Side-chain replacements in a minibinder against a Wolbachia dTTP/UTP pyrophosphatase

The surface in question lies on the dTTP/UTP pyrophosphatase of Wolbachia sp. subsp. Drosophila simulans. It is built from helical segments and neighbouring loops, and it mixes aromatic and aliphatic side chains with glutamates, lysines and glutamines. The binder is a helical miniprotein of 93 residues.

Target sequence: MTERSLNNLILASSSKRRIALLKQINIEPGLILPADIDEAPLKKELPKDYSIRMAKSKAEKIQSSNPNYFVLGVDTVVACGRRILLKAENVEQAEKCIRLLSGRRHRVYTSVCLLTPDQSKQHIRTVVTIVKFKRLSEQEIKYYLASEEWKNRAGGCNIQGLAGVFVLFLRGSYSSVIGLPLHETYCLLSNYFNFNLY

Starting binder sequence: SSKFLSKKDREKIEKIIKRMKKSKDKRVKALALLLEYFLDGSASAEFLASIISFFLNGPEEFKAELFKYISESEAKFLLKKAEERAEEVKKSQ

Folding the sequences together gives this model.
């Protein structure tokens, strides 16, 4: 019999932001097991489809070795139009990303995938958020790059930090942009778990 | 280019920058760099004021890290000088 406590939930992500977001609503998964999968986008893959496939693949990878657990897979994608902006690995990539986002609206897609242990159900939710940056001066770009807050972020942006001063508006879910849509995640988990938020 | 600061104020800011450069926190070091550009007259004073204000009023970790190296009165002094310069630039436009 599968126990329906949060001890039977695996978060398939090592993201400190996602762990912190879940803690914010008193959800602590029983295990945190990052998925190591090939994250290359497919040829001509649209950003939304890429985010869904990554979230699903991460959850499936972890559940393949943990079949009696609920597994939550998550992926966050920054896109400008159809262009997927991957994590910046160096300052040159970060600069290209921030210059592309300067003065533009961009979309942040976060997909969550919950796999049930009976393998009868897969639940996927995708949240799209529109973010608009002010047009950045050369000094604002230099400052942000020097701060190194671009590291390990899709599109090279951390709006919880210093890049937050560049945001003119955000339409959608702030928590989704950070890495985990709290409303959608709570709704998915509440179908299977009793947890005490109060 | 940097005549908008008295010699005394410039020297005070230079001492503050020197302390901030000792930080291992890249965000504090980047603010020190922005202050150097402010002294050269090449930085946006309005942007500098926004960043200082974010350190003071944003997430607690930013203020805590900054205050390892400068005092609250020094942070307020920097903000005041950035705001004064930003107003001067607006008047000249």

The site comprises target residues Q139, E140, K142, Y143, A146, S147, L162, V165 and F166 in helices, and K134, E148, E149, Q160 and G161 in loops. Every structure here, and every gain, loss or lack of change, is computed rather than measured. Each variant is made from the best design so far, called the baseline, and is compared with it.

1. What happens when binder helix 3 trades two aromatic rings for polar amides, with F47->N and F54->Q? The starting design has no reliably predicted position on the target, so neither phenylalanine can be assigned a partner. Result: The variant is predicted to bind worse, and the start remains the baseline. Its placement is also uncertain. Loss of hydrophobic surface is a plausible cause, but the two replacements cannot be judged separately here.

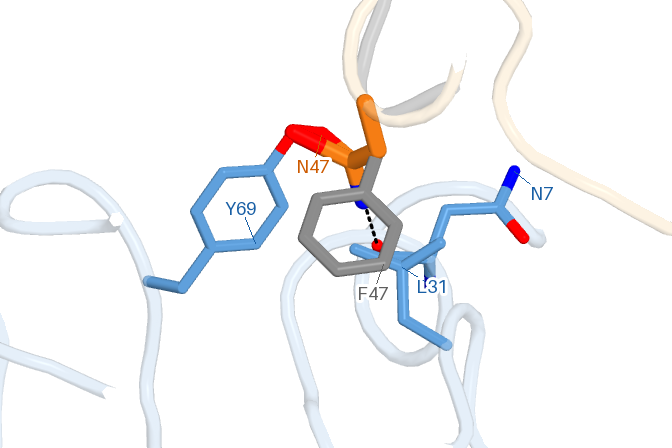
Binder replacement F47->N, with the old binder laid onto the new pose, the old side chain in gray, the new one in orange, and target residues N7, L31 and Y69 in blue. Here and below, any dashes link polar atoms that lie close in one sampled model; the discussion ignores those that don't recur across predictions.

2. Does it matter if K26->S puts a short, neutral side chain in place of a long, charged one in binder helix 2? The lysine's contacts are unknown in this baseline. Result: The prediction is essentially unchanged, and the replacement is not kept. The binder still lacks a well-defined position, so there is no interface to interpret.

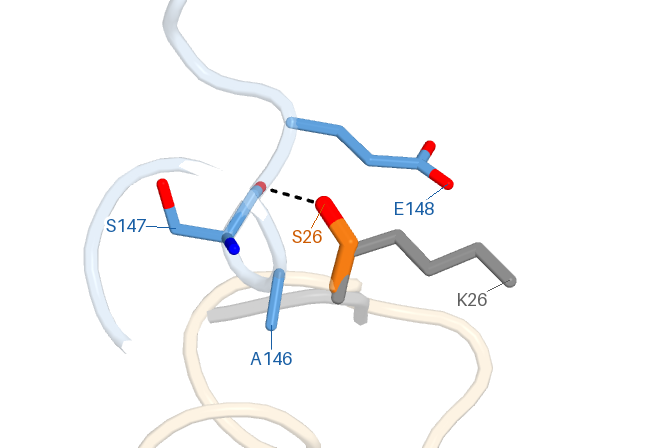
Binder replacement K26->S, shown with target residues A146, S147 and E148.

3. What about K26->M, which removes the charge of the same lysine while keeping most of its length? Result: This variant is about level with the baseline by the score, so lysine stays. With the docking still unresolved, the tie says little about what the position prefers.

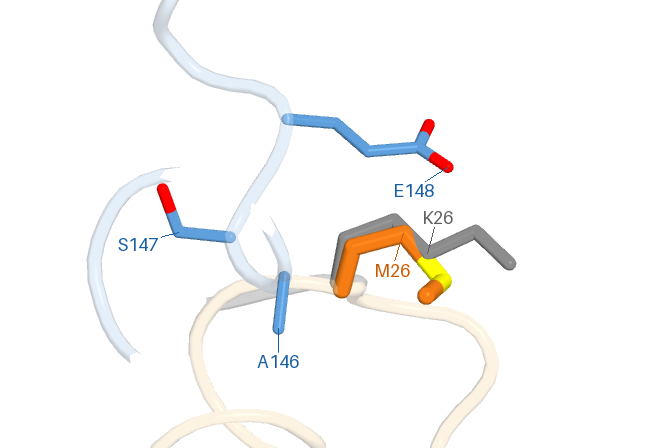
Binder replacement K26->M, shown with target residues A146, S147 and E148.

4. How does binder helix 2 respond to A30->I, which gives an alanine with no assignable contacts a larger hydrophobic side chain? Result: The predicted effect is negative, and alanine is retained. No dependable model of the complex explains why. Isoleucine is bulkier and less favourable in a helix than alanine, and either property could contribute.

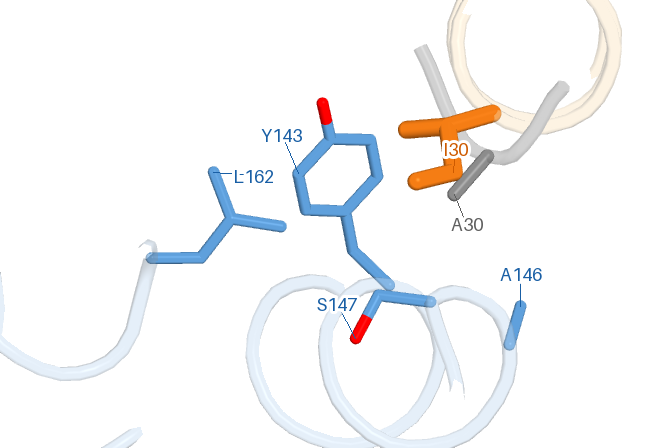
Binder replacement A30->I, shown with target residues Y143, A146, S147 and L162.

5. What follows from pairing K29->R in binder helix 2 with F62->Y in helix 4? Both replacements are chemically conservative, and neither original residue has a known partner. Result: The variant is predicted to bind far better and becomes the baseline, with both replacements carried forward. The binder now has a defined position, in which its Y62 hydrogen-bonds to target E149 and rests against E149 and L162. Binder R29 makes no consistent contact with the target. The new hydroxyl is an attractive explanation, although this variant alone cannot divide the credit.

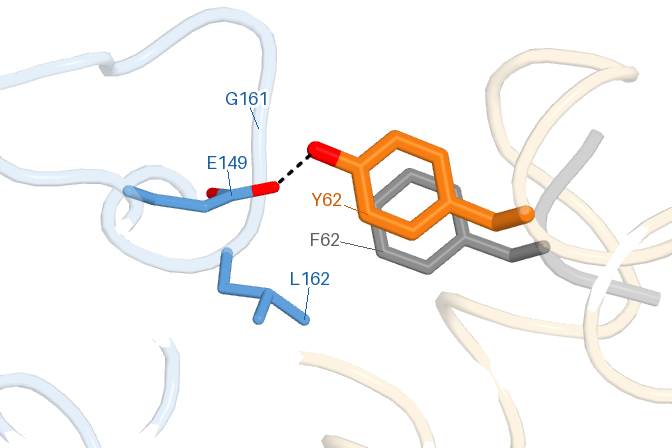
Binder replacement F62->Y, shown with target residues E149, G161 and L162.

6. What does K26->S do in this baseline? Here binder K26 lies against target E148 and forms a salt bridge with it. Result: Serine comes out slightly ahead in the prediction and is kept. It still touches E148 and hydrogen-bonds to the backbone of target S147, while binder F55 loses contact with target L162. An exposed salt bridge from a flexible lysine is often worth little, so a compact residue may fit this spot a bit more comfortably.

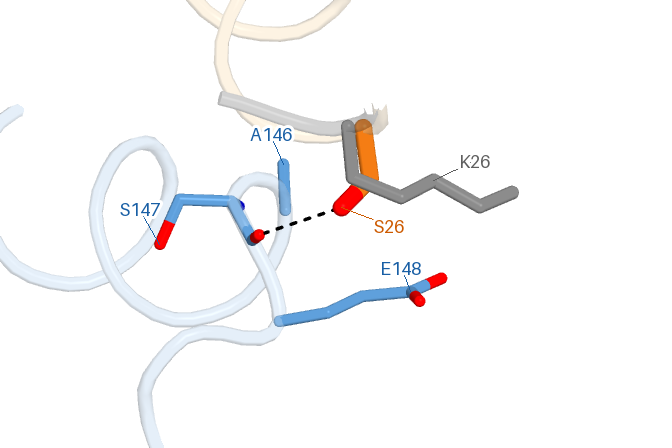
Binder replacement K26->S, shown with target residues A146, S147 and E148.

7. What is the effect of S42->K, in the binder loop between helices 2 and 3? The serine's backbone makes a hydrogen bond to target Q139. Result: The variant is superior by the score, and K42 joins the baseline. Packing against Q139 takes the place of the hydrogen bond. Elsewhere, binder F55 regains target L162, and binder R27 loses its salt bridge to target E149. The lysine forms no salt bridge with the target, which suggests that its reach matters more than its charge.

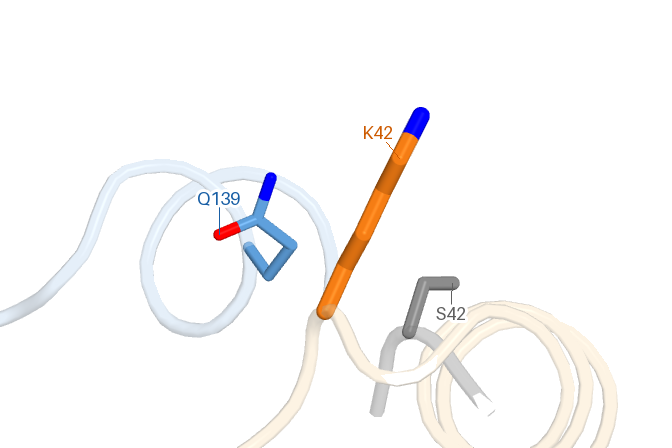
Binder replacement S42->K, shown with target residue Q139.

8. Binder F55, in helix 3, leans on target L162. How does the design fare when F55->H makes that ring smaller and more polar? Result: The predicted effect is positive, and histidine is carried forward. H55 only grazes target Y143 and L162. Binder S26 gains packing against target S147, while binder I51 loses contact with L162. These contacts do not readily explain the gain, though a polar ring may suit a position that is partly exposed to water.

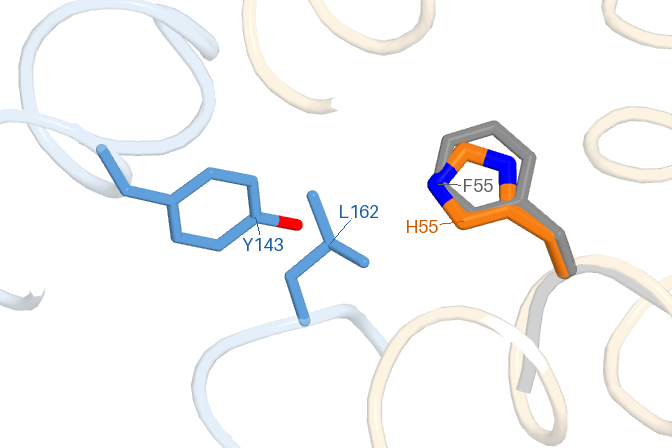
Binder replacement F55->H, shown with target residues Y143 and L162.

9. What if binder helix 2 receives both S26->R and L33->G? S26 touches target S147 and E148 and hydrogen-bonds to the S147 backbone, while L33 only brushes target K142, Y143 and A146. Result: The pair comes out far behind in the prediction, and neither replacement is kept. R26 still touches S147 and E148 and forms a salt bridge with E148, but the backbone hydrogen bond is gone. G33 has no persistent target contact. Glycine may destabilize the helix and arginine may be too large, but their shares in the loss are unknown.

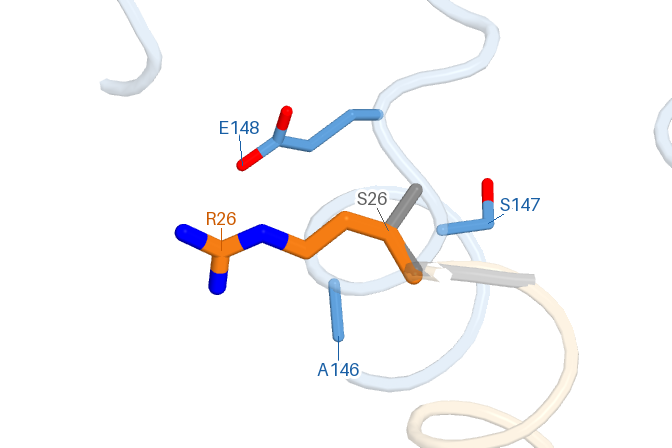
Binder replacement S26->R, shown with target residues A146, S147 and E148.

10. How does F47->N behave on its own? In the baseline, this ring on binder helix 3 sits against target E140, Y143, V165 and F166. Result: The variant is predicted to bind worse, so F47 stays. Asparagine hydrogen-bonds to target K134 and E140 but no longer reaches Y143, V165 or F166. Among several shifts elsewhere, binder I51 also loses target V165. The new polar bonds, which must compete with water, apparently fail to repay the loss of hydrophobic packing.

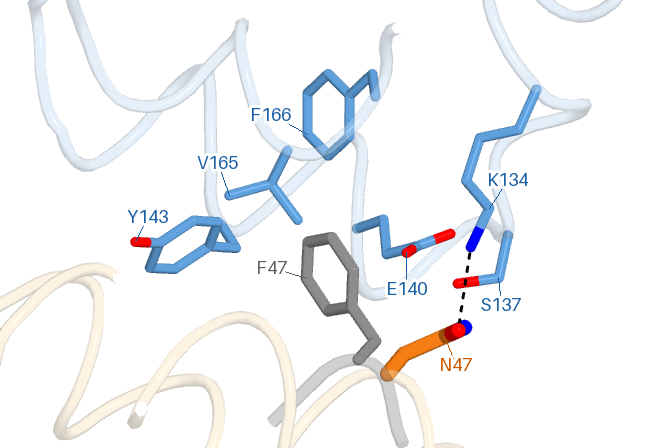
Binder replacement F47->N, shown with target residues including K134, E140, Y143, V165 and F166.

11. What happens when Y62->F removes just the hydroxyl from this tyrosine in binder helix 4? Y62 contacts target E149 and L162 and hydrogen-bonds to E149. Result: Phenylalanine is inferior by the score, and tyrosine is retained. The ring still meets L162 but loses both the bond and the packing with E149. Binder R27 regains its salt bridge to E149, and binder S26 loses packing against target S147. This variant isolates the hydroxyl, supporting the inference that it contributes to the gain in variant 5.

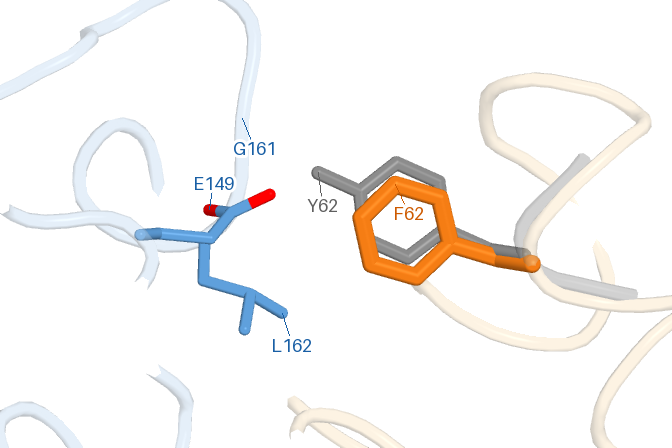
Binder replacement Y62->F, shown with target residues E149, G161 and L162.

12. How does an aromatic ring fare at binder position 26, through S26->Y? The serine lies against target S147 and E148, with its hydrogen bond to the S147 backbone. Result: The predicted effect is negative, and the baseline stands. Tyrosine touches the same target residues without the hydrogen bond, and the salt bridge from binder R27 to target E149 returns. Either the missing bond or the added bulk could be responsible.

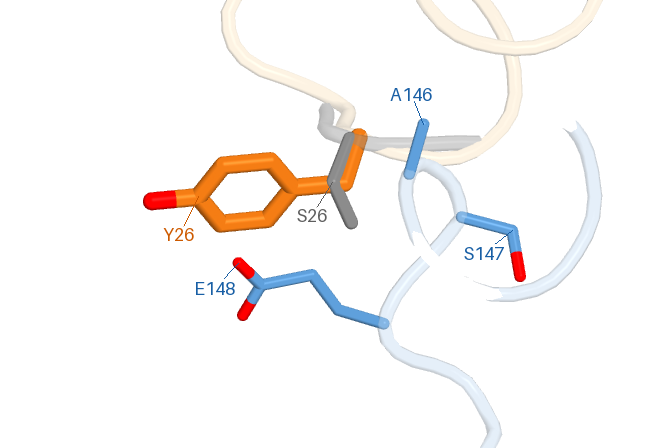
Binder replacement S26->Y, shown with target residues A146, S147 and E148.

13. Binder K42 rests on target Q139. What changes when K42->H puts a mostly uncharged ring in this loop? Result: The two designs are about even in the prediction, and lysine remains. Histidine also rests on Q139, and binder S50 picks up a contact with target V165. The tie fits the idea that this position benefits from a side chain large enough to cover Q139, with no need for a full positive charge.

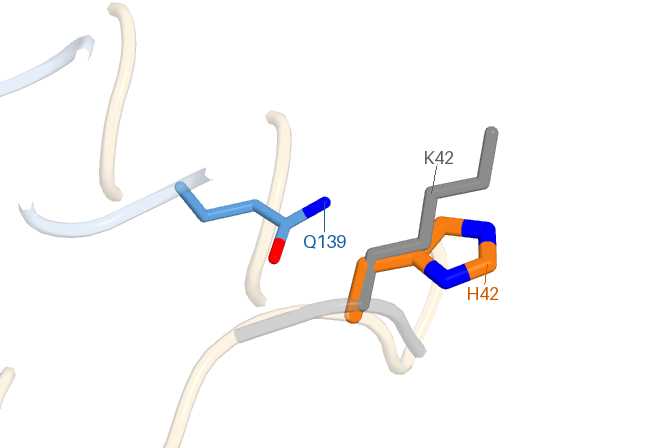
Binder replacement K42->H, shown with target residue Q139.

14. What does S26->P do at the beginning of binder helix 2? The serine again starts out touching target S147 and E148 and bonded to the S147 backbone. Result: The predicted effect is neutral, so serine stays. Proline preserves the packing against both residues but makes no hydrogen bond to them. It is compact and generally tolerated in a helix's first turn. The bond therefore looks dispensable, and bulk becomes the likelier reason for the loss with tyrosine.

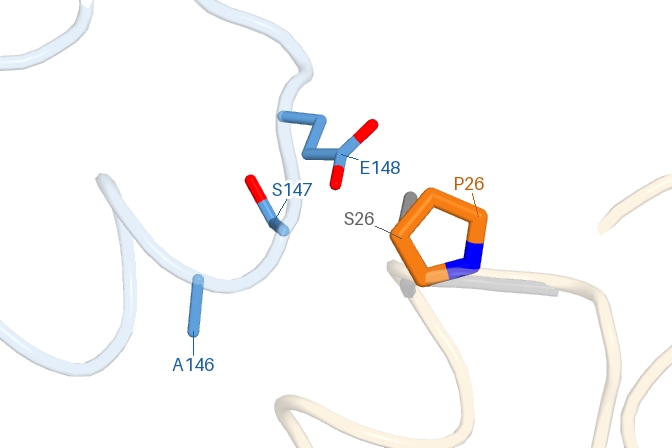
Binder replacement S26->P, shown with target residues A146, S147 and E148.

15. Farther along binder helix 2, Y37 lies across target Q139 and K142. What comes of exchanging its ring for an amide, with Y37->Q? Result: Glutamine comes out behind in the prediction and is not kept. It hydrogen-bonds to Q139 but gives up the packing on both target residues. Other contacts shift too, including a loss between binder F47 and target V165. A broad ring probably does more by covering the carbon portions of these polar side chains than an amide does by bonding to one.

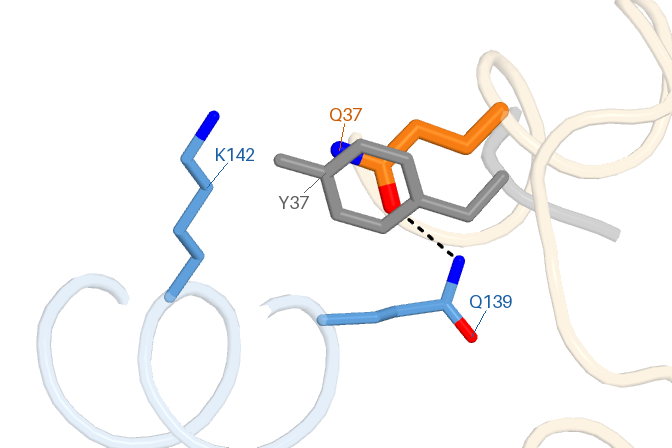
Binder replacement Y37->Q, shown with target residues Q139 and K142.

16. Does removing a negative charge from binder helix 3, with E46->S, make a difference? The glutamate has no regular partner on the target. Result: The variant is predicted to bind about as well as the baseline, which is retained. Serine finds no partner either, so this position seems to contribute little to the interface.

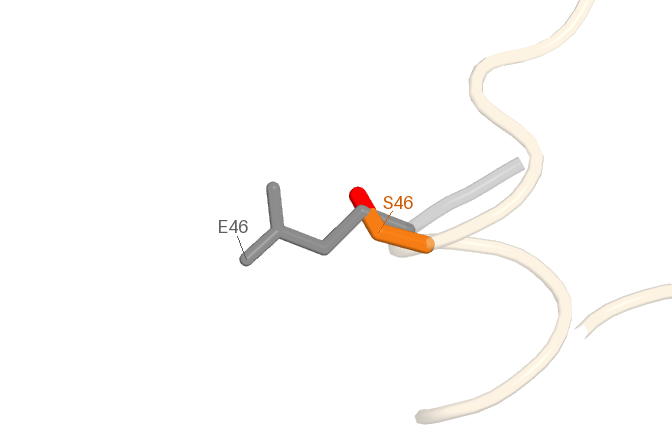
Binder replacement E46->S, with no target residue close enough to be drawn.

17. What happens when S26->P is combined with I51->H in binder helix 3? S26 has its usual contacts with target S147 and E148, and I51 sits against target Y143 and V165. Result: By the score the combination is inferior, and the baseline is unchanged. P26 packs as it does alone. H51 hydrogen-bonds to Y143 and touches target Y143, L162 and V165, while V165 loses binder F47 and gains binder F54. Since proline alone is neutral, histidine is the likely cause, perhaps because burying a polar ring in this hydrophobic patch costs more than the bond returns.

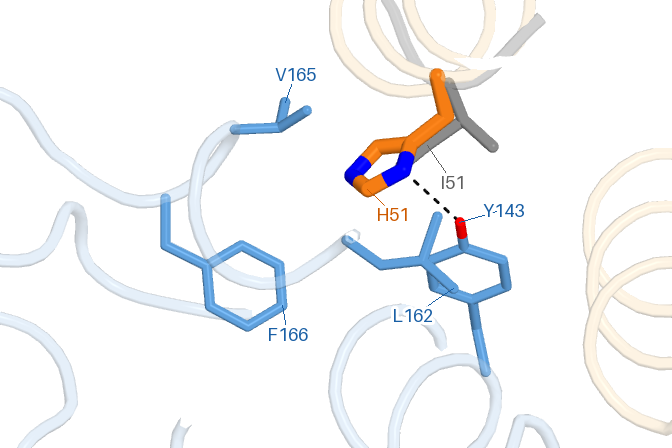
Binder replacement I51->H, shown with target residues Y143, L162, V165 and F166.

18. Binder loop residue S44 makes only a glancing contact with target E140. What is the effect of enlarging it with S44->Y? Result: The variant is predicted to bind worse, and serine is retained. Tyrosine reaches target S137, while binder K42 exchanges its packing on target Q139 for a backbone hydrogen bond. The ring may shift the loop unfavourably, but the contacts do not settle the cause.

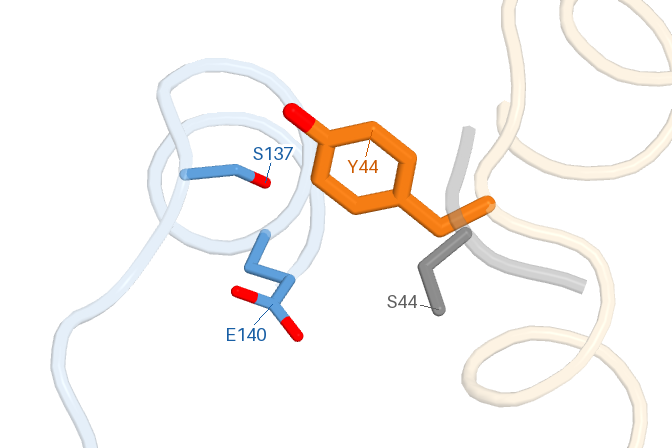
Binder replacement S44->Y, shown with target residues S137 and E140.

The best design overall is variant 8, which carries K26->S, K29->R, S42->K, F55->H and F62->Y. It is predicted to bind far better than the start, and its interface is modelled with confidence.

Final binder sequence: SSKFLSKKDREKIEKIIKRMKKSKDSRVRALALLLEYFLDGKASAEFLASIISFHLNGPEEYKAELFKYISESEAKFLLKKAEERAEEVKKSQ

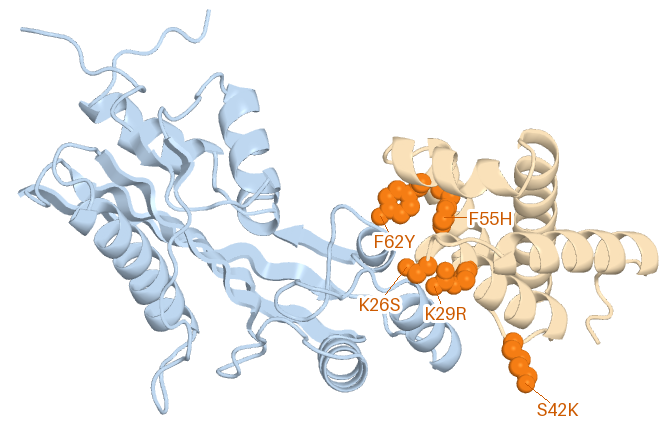
The whole final complex, with the target in pale blue, the binder in pale orange, and side chains that differ from the start as orange spheres.

What, then, does this target want from a binder? The predictions favor hydrophobic cover over target Y143, L162, V165 and F166. Binder F47 and I51 supply much of it, joined by L34 on target Y143 and F54 on target G161 and L162, although L34 and F54 are not tested individually. Binder A30 sits against target Y143, A146 and S147, where a small side chain appears to fit.

Around that patch, the predictions favor tyrosine at binder position 62, with its ring on target L162 and its hydroxyl bonded to target E149. Binder R27 lies against the same pair. They also favor an aromatic ring at binder position 37, across target Q139 and K142, and lysine or histidine at position 42, against Q139. Compact serine or proline suits binder position 26, and histidine is preferred to phenylalanine at position 55, for reasons that remain unclear.

The predictions argue against bulky side chains at binder positions 26 and 44 and, less certainly, against isoleucine at 30 and glycine at 33. Their most consistent warning is against replacing a well-packed aromatic or aliphatic side chain with a polar one: at binder positions 37, 47 and 51, the new residue gains hydrogen bonding to the target, yet each variant is predicted to bind worse.